Mutating a nanobody against an EthD domain-containing protein

The surface covered by this nanobody was a helical stretch and a neighbouring strand on an EthD domain-containing protein from Alphaproteobacteria. The helical part mixed small and hydrophobic side chains with aspartates, while the strand offered arginines and exposed backbone. All structures and effects here came from computational prediction rather than measurement, so real binding may differ.

The target sequence was: MATAVLIVRARLTNMADRQQFDSWYSTEHLPNGVRLYHAQRAWRCWSRTNPLVHIALYEFASVEEADAILDSSALATQMADFDRVWGTGITRTREVVEVAEELYSPA

The starting nanobody was: QLQLVESGGGLVQAGGSLRLSCTASGSTMVMGWFRQGPGKEREFVASIGVKDDSAYYVDSVKGRFTISRDNAKNTLYLQMNSLKSEDTAVYYCAAIRARSTTDEKHWGKGTRVTVSS

Folding the sequences together gives this model.
Amino acid sequence: MATAVLIVRARLTNMADRQQFDSWYSTEHLPNGVRLYHAQRAWRCWSRTNPLVHIALYEFASVEEADAILDSSALATQMADFDRVWGTGITRTREVVEVAEELYSPA
Amino acid sequence: QLQLVESGGGLVQAGGSLRLSCTASGSTMVMGWFRQGPGKEREFVASIGVKDDSAYYVDSVKGRFTISRDNAKNTLYLQMNSLKSEDTAVYYCAAIRARSTTDEKHWGKGTRVTVSS
């Protein structure tokens, strides 16, 4: 079964916001995203090369499911929640990727 | 290319009402209103999802403001009741293009609302 991932990148403009953003994303935004998107799982990262960049990843069972998020009421809800807390100061980008290959280390 | 044209601002007494309108020139997935008061940053007021018309409000306007849409006219409305002096601001229509890969907003030019005591 093909796996697809919705990738959401946010670039903070002020390092002072990082702690609040980290806590809010962990306690509210990521859990809400998993629930609203019906994602199989999700994780989030801070970039090691640019500490202002946050990346959230939501995994889906198919490209169709992931693509549907880009035109969904669930995404609109998450955008509204983001705008309510962060206003217009933090820009996000989104990309749906299709998993072309997964390899696991042999045991 | 996505253009937003606002109207409906004006001068109103505290406790009064105004209705703002915004017509979009293309397909959107989210439309909303932001405002910028004197000496303040632009802040979120309300938004509506185009597919299901679900509405979201900042706490300070809940119960007083109603966001709505006429899909056939591609027009966004904000009904503002029980206006207070702190509602004085330039109100901006904002939209995100359908299936956008960014949350970069397209903005109208704004319409001024002044609430006098």

Numbering is sequential along each chain and follows no antibody scheme. Target residues are labelled as such, and all others are the binder's. Each mutant was made from, and compared with, the best design up to that point, called the template.

Threonine in place of Ser47 and histidine in place of Tyr56, on either side of CDR2, lowered predicted affinity. Thr47 sat more snugly against target Ala80, but His56 lost the tyrosine's contact with that alanine and its hydrogen bond to target Thr77. The smaller ring may have lacked reach, though neither mutation was tested alone.

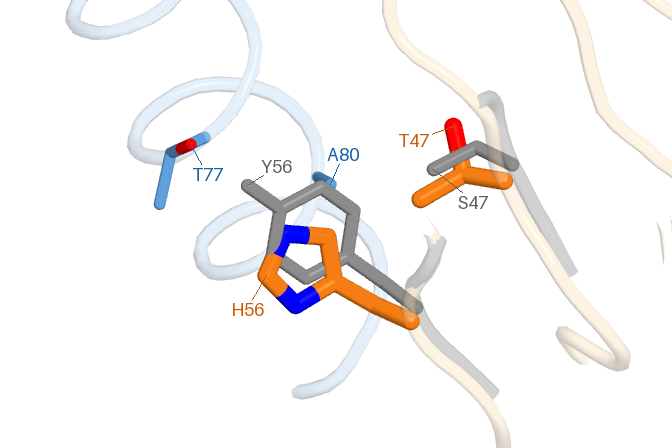
Histidine in place of Tyr56 and threonine in place of Ser47 near target Thr77 and Ala80, with old side chains gray, new ones orange and target residues blue. Dashes in these pictures mark polar contacts in a single prediction; the text counts only contacts that most of the models share.

Valine in place of Ile96, early in CDR3, ranked higher and gave the new template. Both branched hydrophobic side chains rested against target Met79, so the contacts did not explain the advantage of the smaller one.

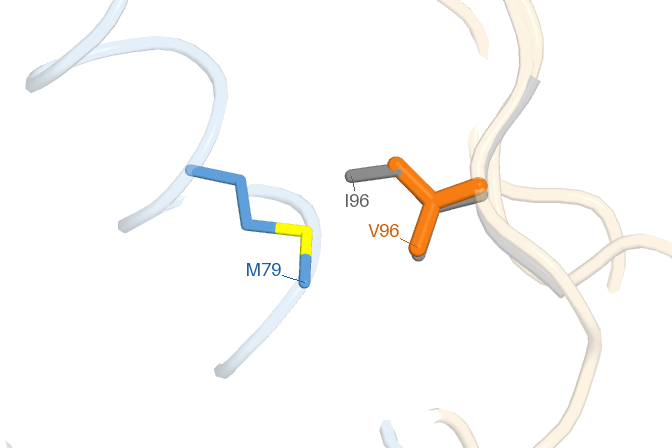
Valine in place of Ile96 beside target Met79.

With lysine in place of Ser47 and leucine in place of Thr102 in CDR3, predicted affinity fell steeply. Ser47 had grazed target Ala80, and the backbone of Thr102 had hydrogen-bonded to target Arg94. The mutant could not be placed reliably on the target. A long, charged lysine may have fitted poorly where serine had been, but either mutation could have been responsible.

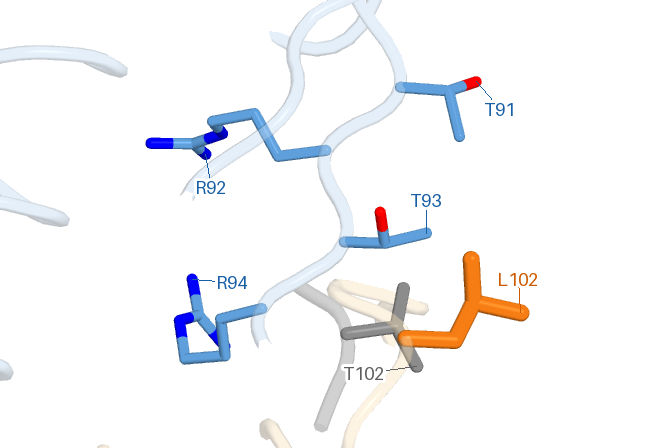
Leucine in place of Thr102, with target Thr91 through Arg94.

Tyrosine in place of Gly49 in CDR2, with isoleucine in place of Thr101 in CDR3, made the modelled interaction much stronger. Both joined Val96 in the template. Glycine had scarcely reached target Ala76, whereas the tyrosine lay against target Asp71, Ser72, Ser73 and Ala76. It also hydrogen-bonded to the side chain of target Asp71 and the backbone of target Asp71 and Ser72. Position 101 kept its backbone bond to target Arg94, and Arg99 gained one to target Leu70. The likeliest explanation was that the ring filled empty space and delivered its hydroxyl to a polar loop.

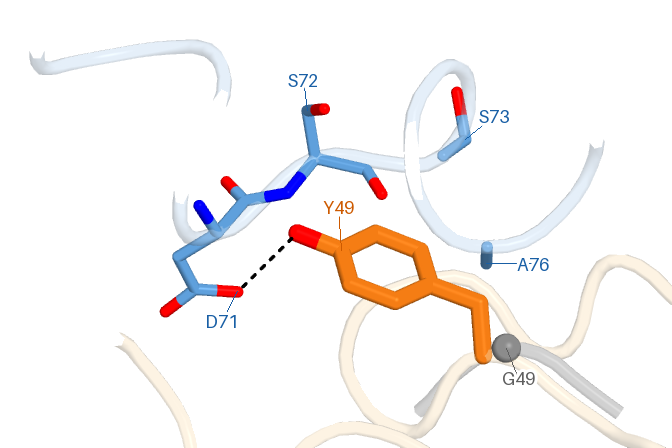
Tyrosine in place of Gly49 among target Asp71, Ser72, Ser73 and Ala76.

A mutant with leucine in place of Met29 in CDR1 and isoleucine in place of Tyr49 ranked far lower. Leu29 added contacts with target Ala76 and Met79. Ile49 still touched target Ser73 and Ala76, but its side chain could form none of the tyrosine's hydrogen bonds, a loss that probably outweighed the extra packing.

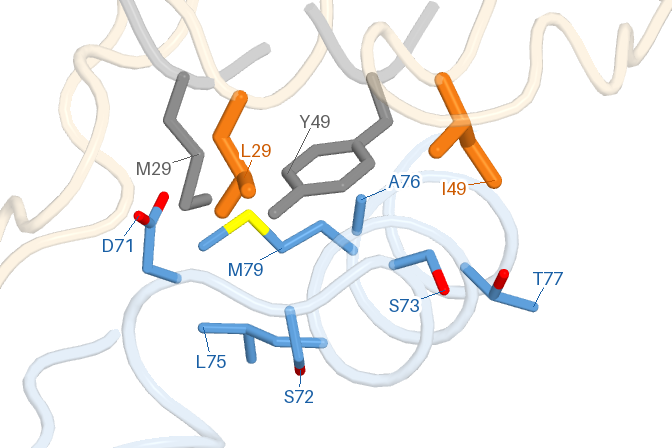
Leucine in place of Met29 and isoleucine in place of Tyr49, with target residues including Asp71, Ser73, Ala76 and Met79.

Phenylalanine in place of Arg99 in CDR3 left predicted affinity about level. The hydrogen bond to the backbone of target Asp67 disappeared, but the packing and backbone bond with target Leu70 survived, and the new residue also met target Asp71. Bonds between backbones can often persist through a large change of side chain.

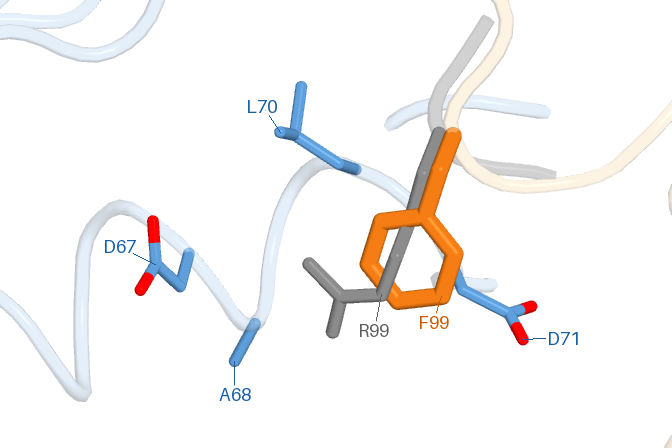
Phenylalanine in place of Arg99 near target Asp67, Ala68, Leu70 and Asp71.

Isoleucine in place of Val30 in CDR1 was expected neither to help nor to hurt. The longer side chain kept its contact with target Ala76 and extended to target Met79, but that extra hydrophobic contact apparently added little. The template kept valine.

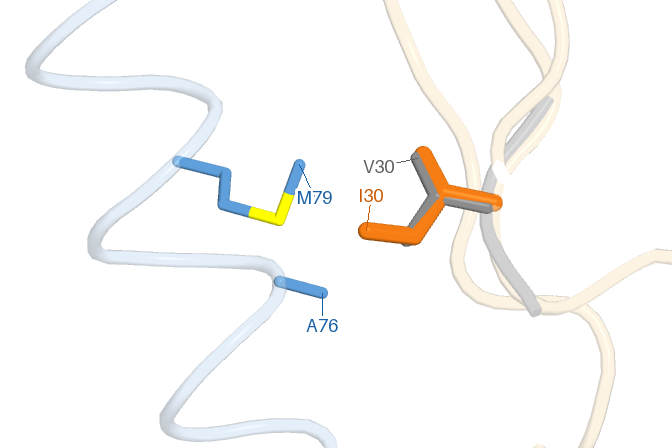
Isoleucine in place of Val30 beside target Ala76 and Met79.

Tyrosine in place of Ser47, together with tryptophan in place of Tyr49, greatly weakened the modelled interaction. Tyr47 settled against target Met79, Ala80 and Asp83 and hydrogen-bonded to the aspartate. Trp49 covered target Ser72, Ser73 and Ala76, but lost the contact with target Asp71 and the hydrogen bonds to that loop. This suggested that an aromatic ring alone was insufficient at position 49, although bulk at position 47 may also have contributed.

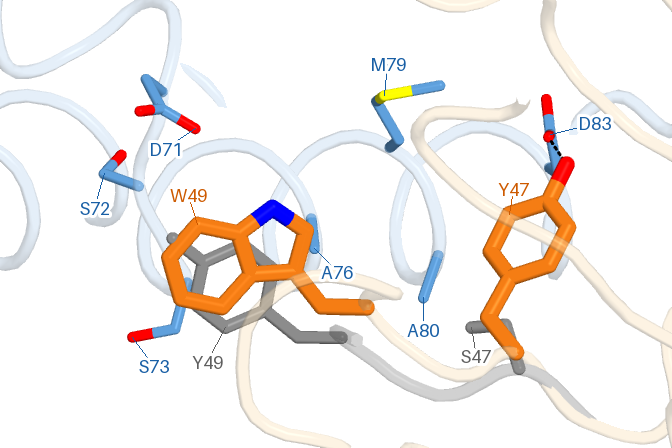
Tryptophan in place of Tyr49 and tyrosine in place of Ser47, with target residues including Asp71, Ser72, Ala80 and Asp83.

Glutamate in place of Tyr56 and valine in place of Arg99 ranked about level with the template. Glu56 kept the hydrogen bond to target Thr77 and the contact with target Ala80, and formed a salt bridge to target Arg84, though it also approached the negatively charged target Asp81. Val99 had no lasting contact where arginine had engaged target Asp67 and Leu70. Gains and losses may have cancelled.

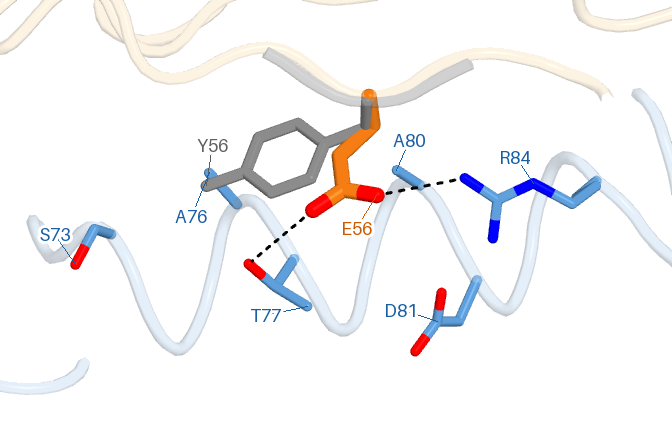
Glutamate in place of Tyr56, with target residues including Thr77, Ala80, Asp81 and Arg84.

Leucine in place of Asp52 in CDR2 was expected to reduce affinity sharply. The aspartate had only brushed target Ser73, while leucine pressed against target Ser73 and Ala76, and the binder shifted. Tyr49 now reached target Met79, Ala80 and Asp83, and framework Phe34 came away from target Asp83 and Thr88. The new hydrophobic contact seemed to come at the expense of the wider fit.

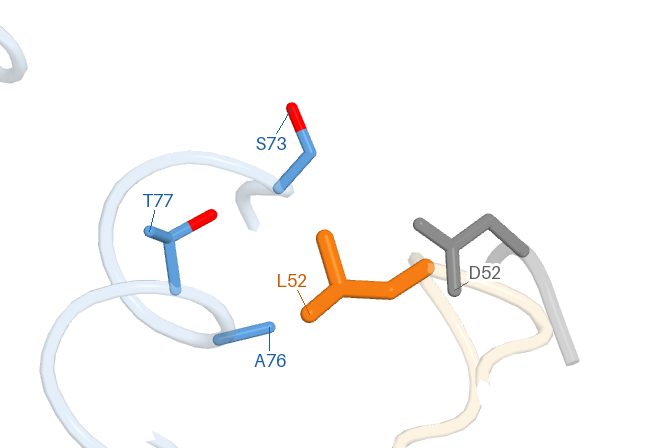
Leucine in place of Asp52 near target Ser73, Ala76 and Thr77, with the old binder overlaid on the new pose.

Predicted affinity hardly moved with threonine in place of Ser54 in CDR2. Serine had made only glancing contact with target Ser73, and threonine found no consistent partner, as might be expected at the rim of an interface.

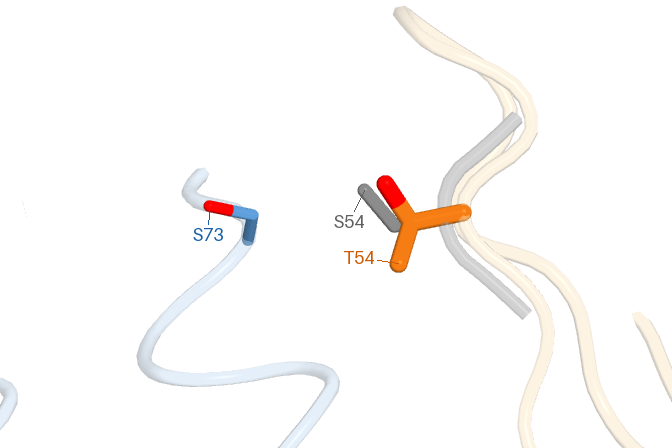
Threonine in place of Ser54 near target Ser73.

Glutamate in place of Thr102 made little difference to the ranking. A hydrogen bond to the backbone of target Arg92 gave way to faint contact with target Arg92 and Thr93. Despite the nearby arginine, the added negative charge produced no salt bridge.

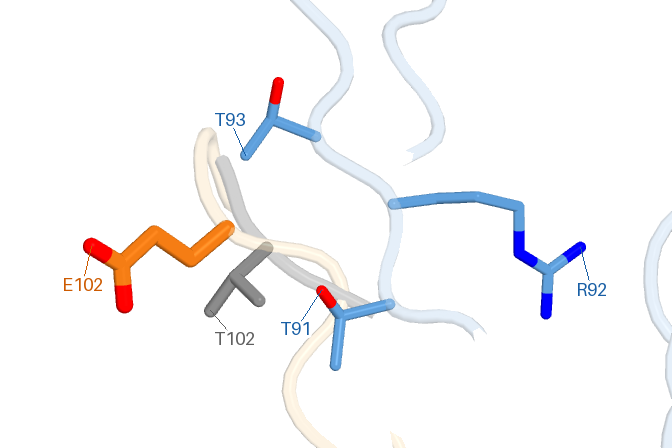
Glutamate in place of Thr102 alongside target Thr91, Arg92 and Thr93.

Leucine in place of Tyr49 caused a large fall in predicted affinity. It lay against target Ser73, Ala76 and Thr77 but lost the packing and hydrogen bonds with target Asp71 and Ser72, and some contacts of Tyr56, Ala98 and Arg99 went too. This single mutation isolated the tyrosine's importance. As with isoleucine and tryptophan, the missing feature appeared to be a hydroxyl held within reach of the target loop.

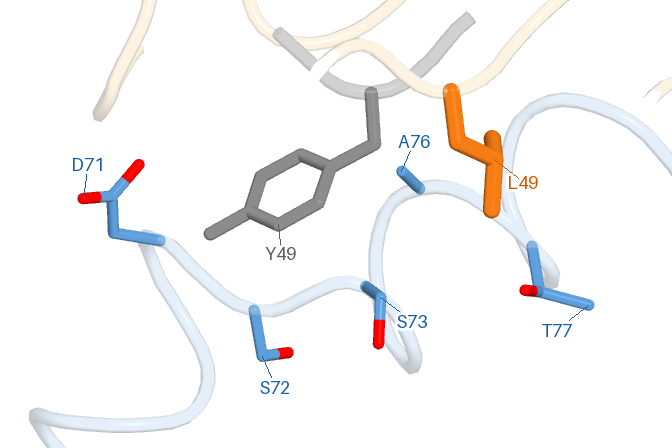
Leucine in place of Tyr49 among target Asp71, Ser72, Ser73, Ala76 and Thr77.

Arginine in place of Met29 and phenylalanine in place of Asp103 in CDR3 were together expected to hurt badly. Arg29 traded packing against target Asp71 and Leu75 for a hydrogen bond to the backbone of target Leu70. Phe103 contacted target Leu70, Leu75, Met79 and Arg94, but gave up the aspartate's salt bridges to target Arg92 and Arg94 and its backbone bond to target Arg92. Losing that grip on the strand was a plausible cause, as was putting a charge near target Leu75.

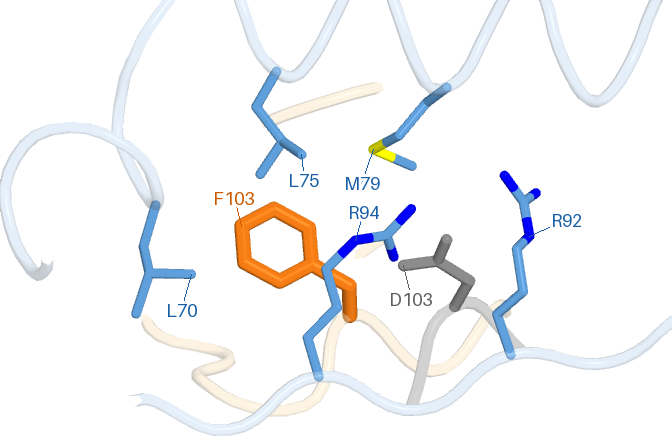
Phenylalanine in place of Asp103 among target Leu70, Leu75, Met79, Arg92 and Arg94.

With proline in place of Ala98 and threonine in place of Ile101, the modelled interaction was essentially unchanged. Proline made less contact with target Asp71 than alanine had, and the backbone bond from position 101 to target Arg94 held. Restoring the original threonine at no evident cost further pointed to Tyr49 as the source of the earlier gain.

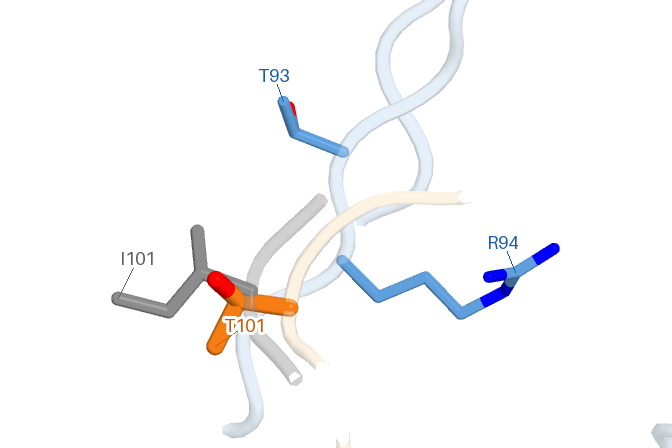
Threonine in place of Ile101 beside target Thr93 and Arg94.

Tyrosine in place of Val96 ranked on a par with the template. It kept the contact with target Met79 and added a hydrogen bond to target Arg94. There seemed to be room for a ring here, so size alone was unlikely to explain valine's advantage over isoleucine.

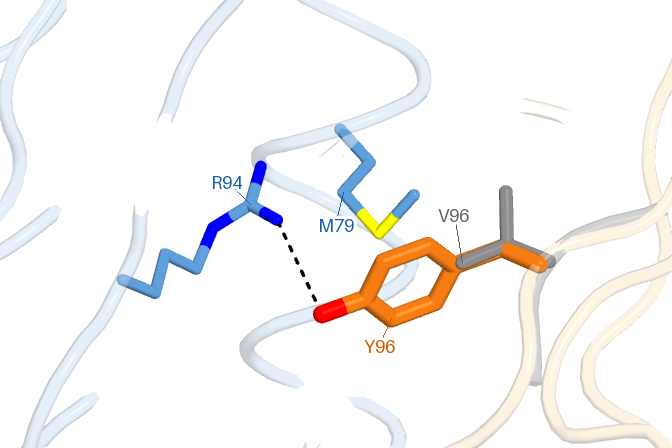
Tyrosine in place of Val96 near target Met79 and Arg94.

Tryptophan in place of Ile101 had no appreciable effect on predicted affinity. Like threonine and isoleucine, it bonded to target Arg94 through its backbone, which probably explained the tolerance of such different side chains.

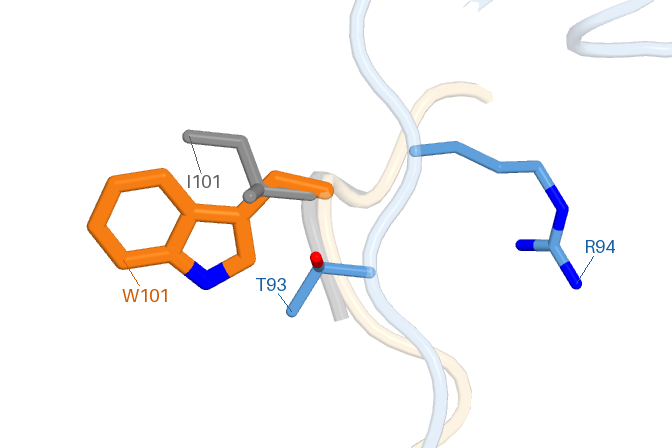
Tryptophan in place of Ile101 beside target Thr93 and Arg94.

Threonine in place of Asp52 left the modelled interaction about as strong as before. The marginal contact with target Ser73 faded. Unlike leucine, this small polar residue did not press against the target, suggesting that the earlier fall was not due to the lost charge.

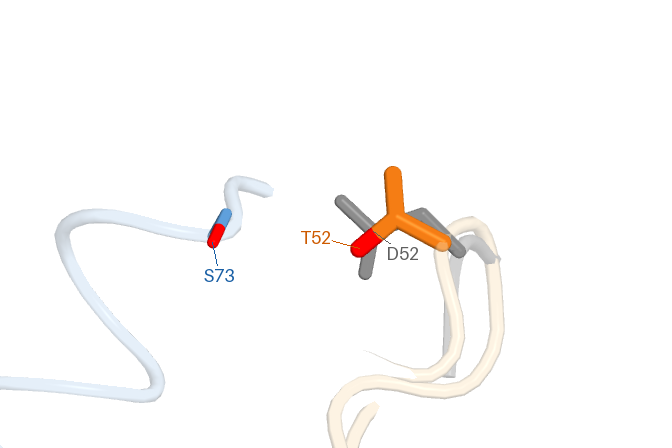
Threonine in place of Asp52 near target Ser73.

With histidine in place of Lys51 in CDR2 and glutamine in place of Thr102, the ranking stayed much the same. His51 lost the salt bridge to target Asp71 and Gln102 lost the hydrogen bond to the backbone of target Arg92, each keeping only light contact. Neither bond appeared essential.

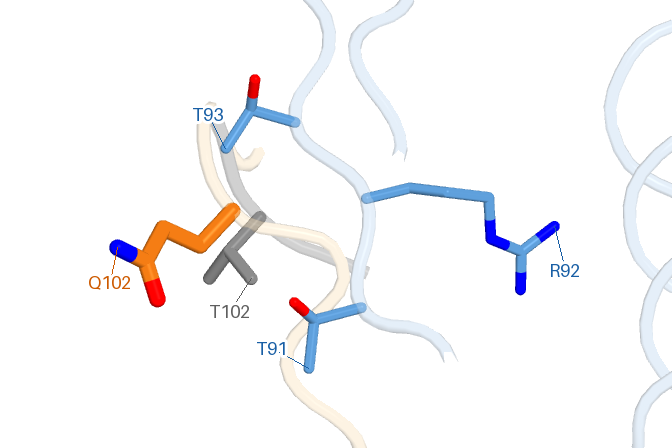
Glutamine in place of Thr102 alongside target Thr91, Arg92 and Thr93.

The best design overall carried tyrosine in place of Gly49, valine in place of Ile96 and isoleucine in place of Thr101. It ranked far above the starting nanobody, and its interface was predicted with confidence.

Its sequence was: QLQLVESGGGLVQAGGSLRLSCTASGSTMVMGWFRQGPGKEREFVASIYVKDDSAYYVDSVKGRFTISRDNAKNTLYLQMNSLKSEDTAVYYCAAVRARSITDEKHWGKGTRVTVSS

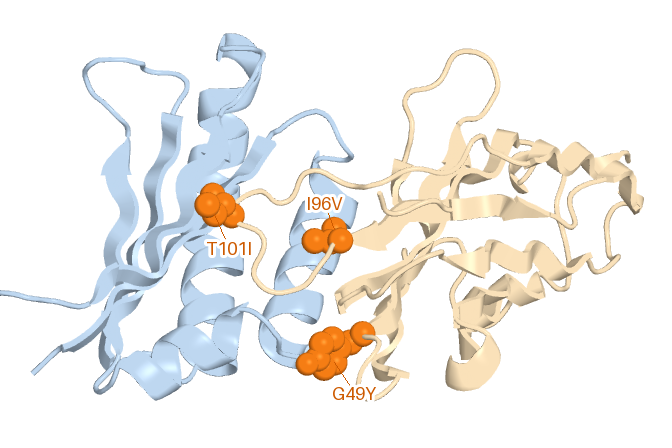
The final complex, with the target pale blue, the binder pale orange, and the side chains of Tyr49, Val96 and Ile101 as orange spheres.

Above all, the predictions favored tyrosine at position 49, lying against target Ala76 and hydrogen-bonding to target Asp71 and Ser72. Along the helix they favored valine over isoleucine at position 96, against target Met79, with tyrosine also accepted. Paired mutations suggested, less firmly, keeping hydrophobic Met29, small Ser47, a side chain at position 56 that can hydrogen-bond to target Thr77, and acidic Asp103 facing target Arg92 and Arg94. Phe34, Phe44, Lys105 and Trp107 covered the patch around target Asp83 and Thr88 but were never varied, while positions 99 and 101 accepted very different side chains. The changes to avoid, by these predictions, were replacing Tyr49 or putting leucine at position 52, and probably also adding bulk at position 47 or removing the charge of Asp103.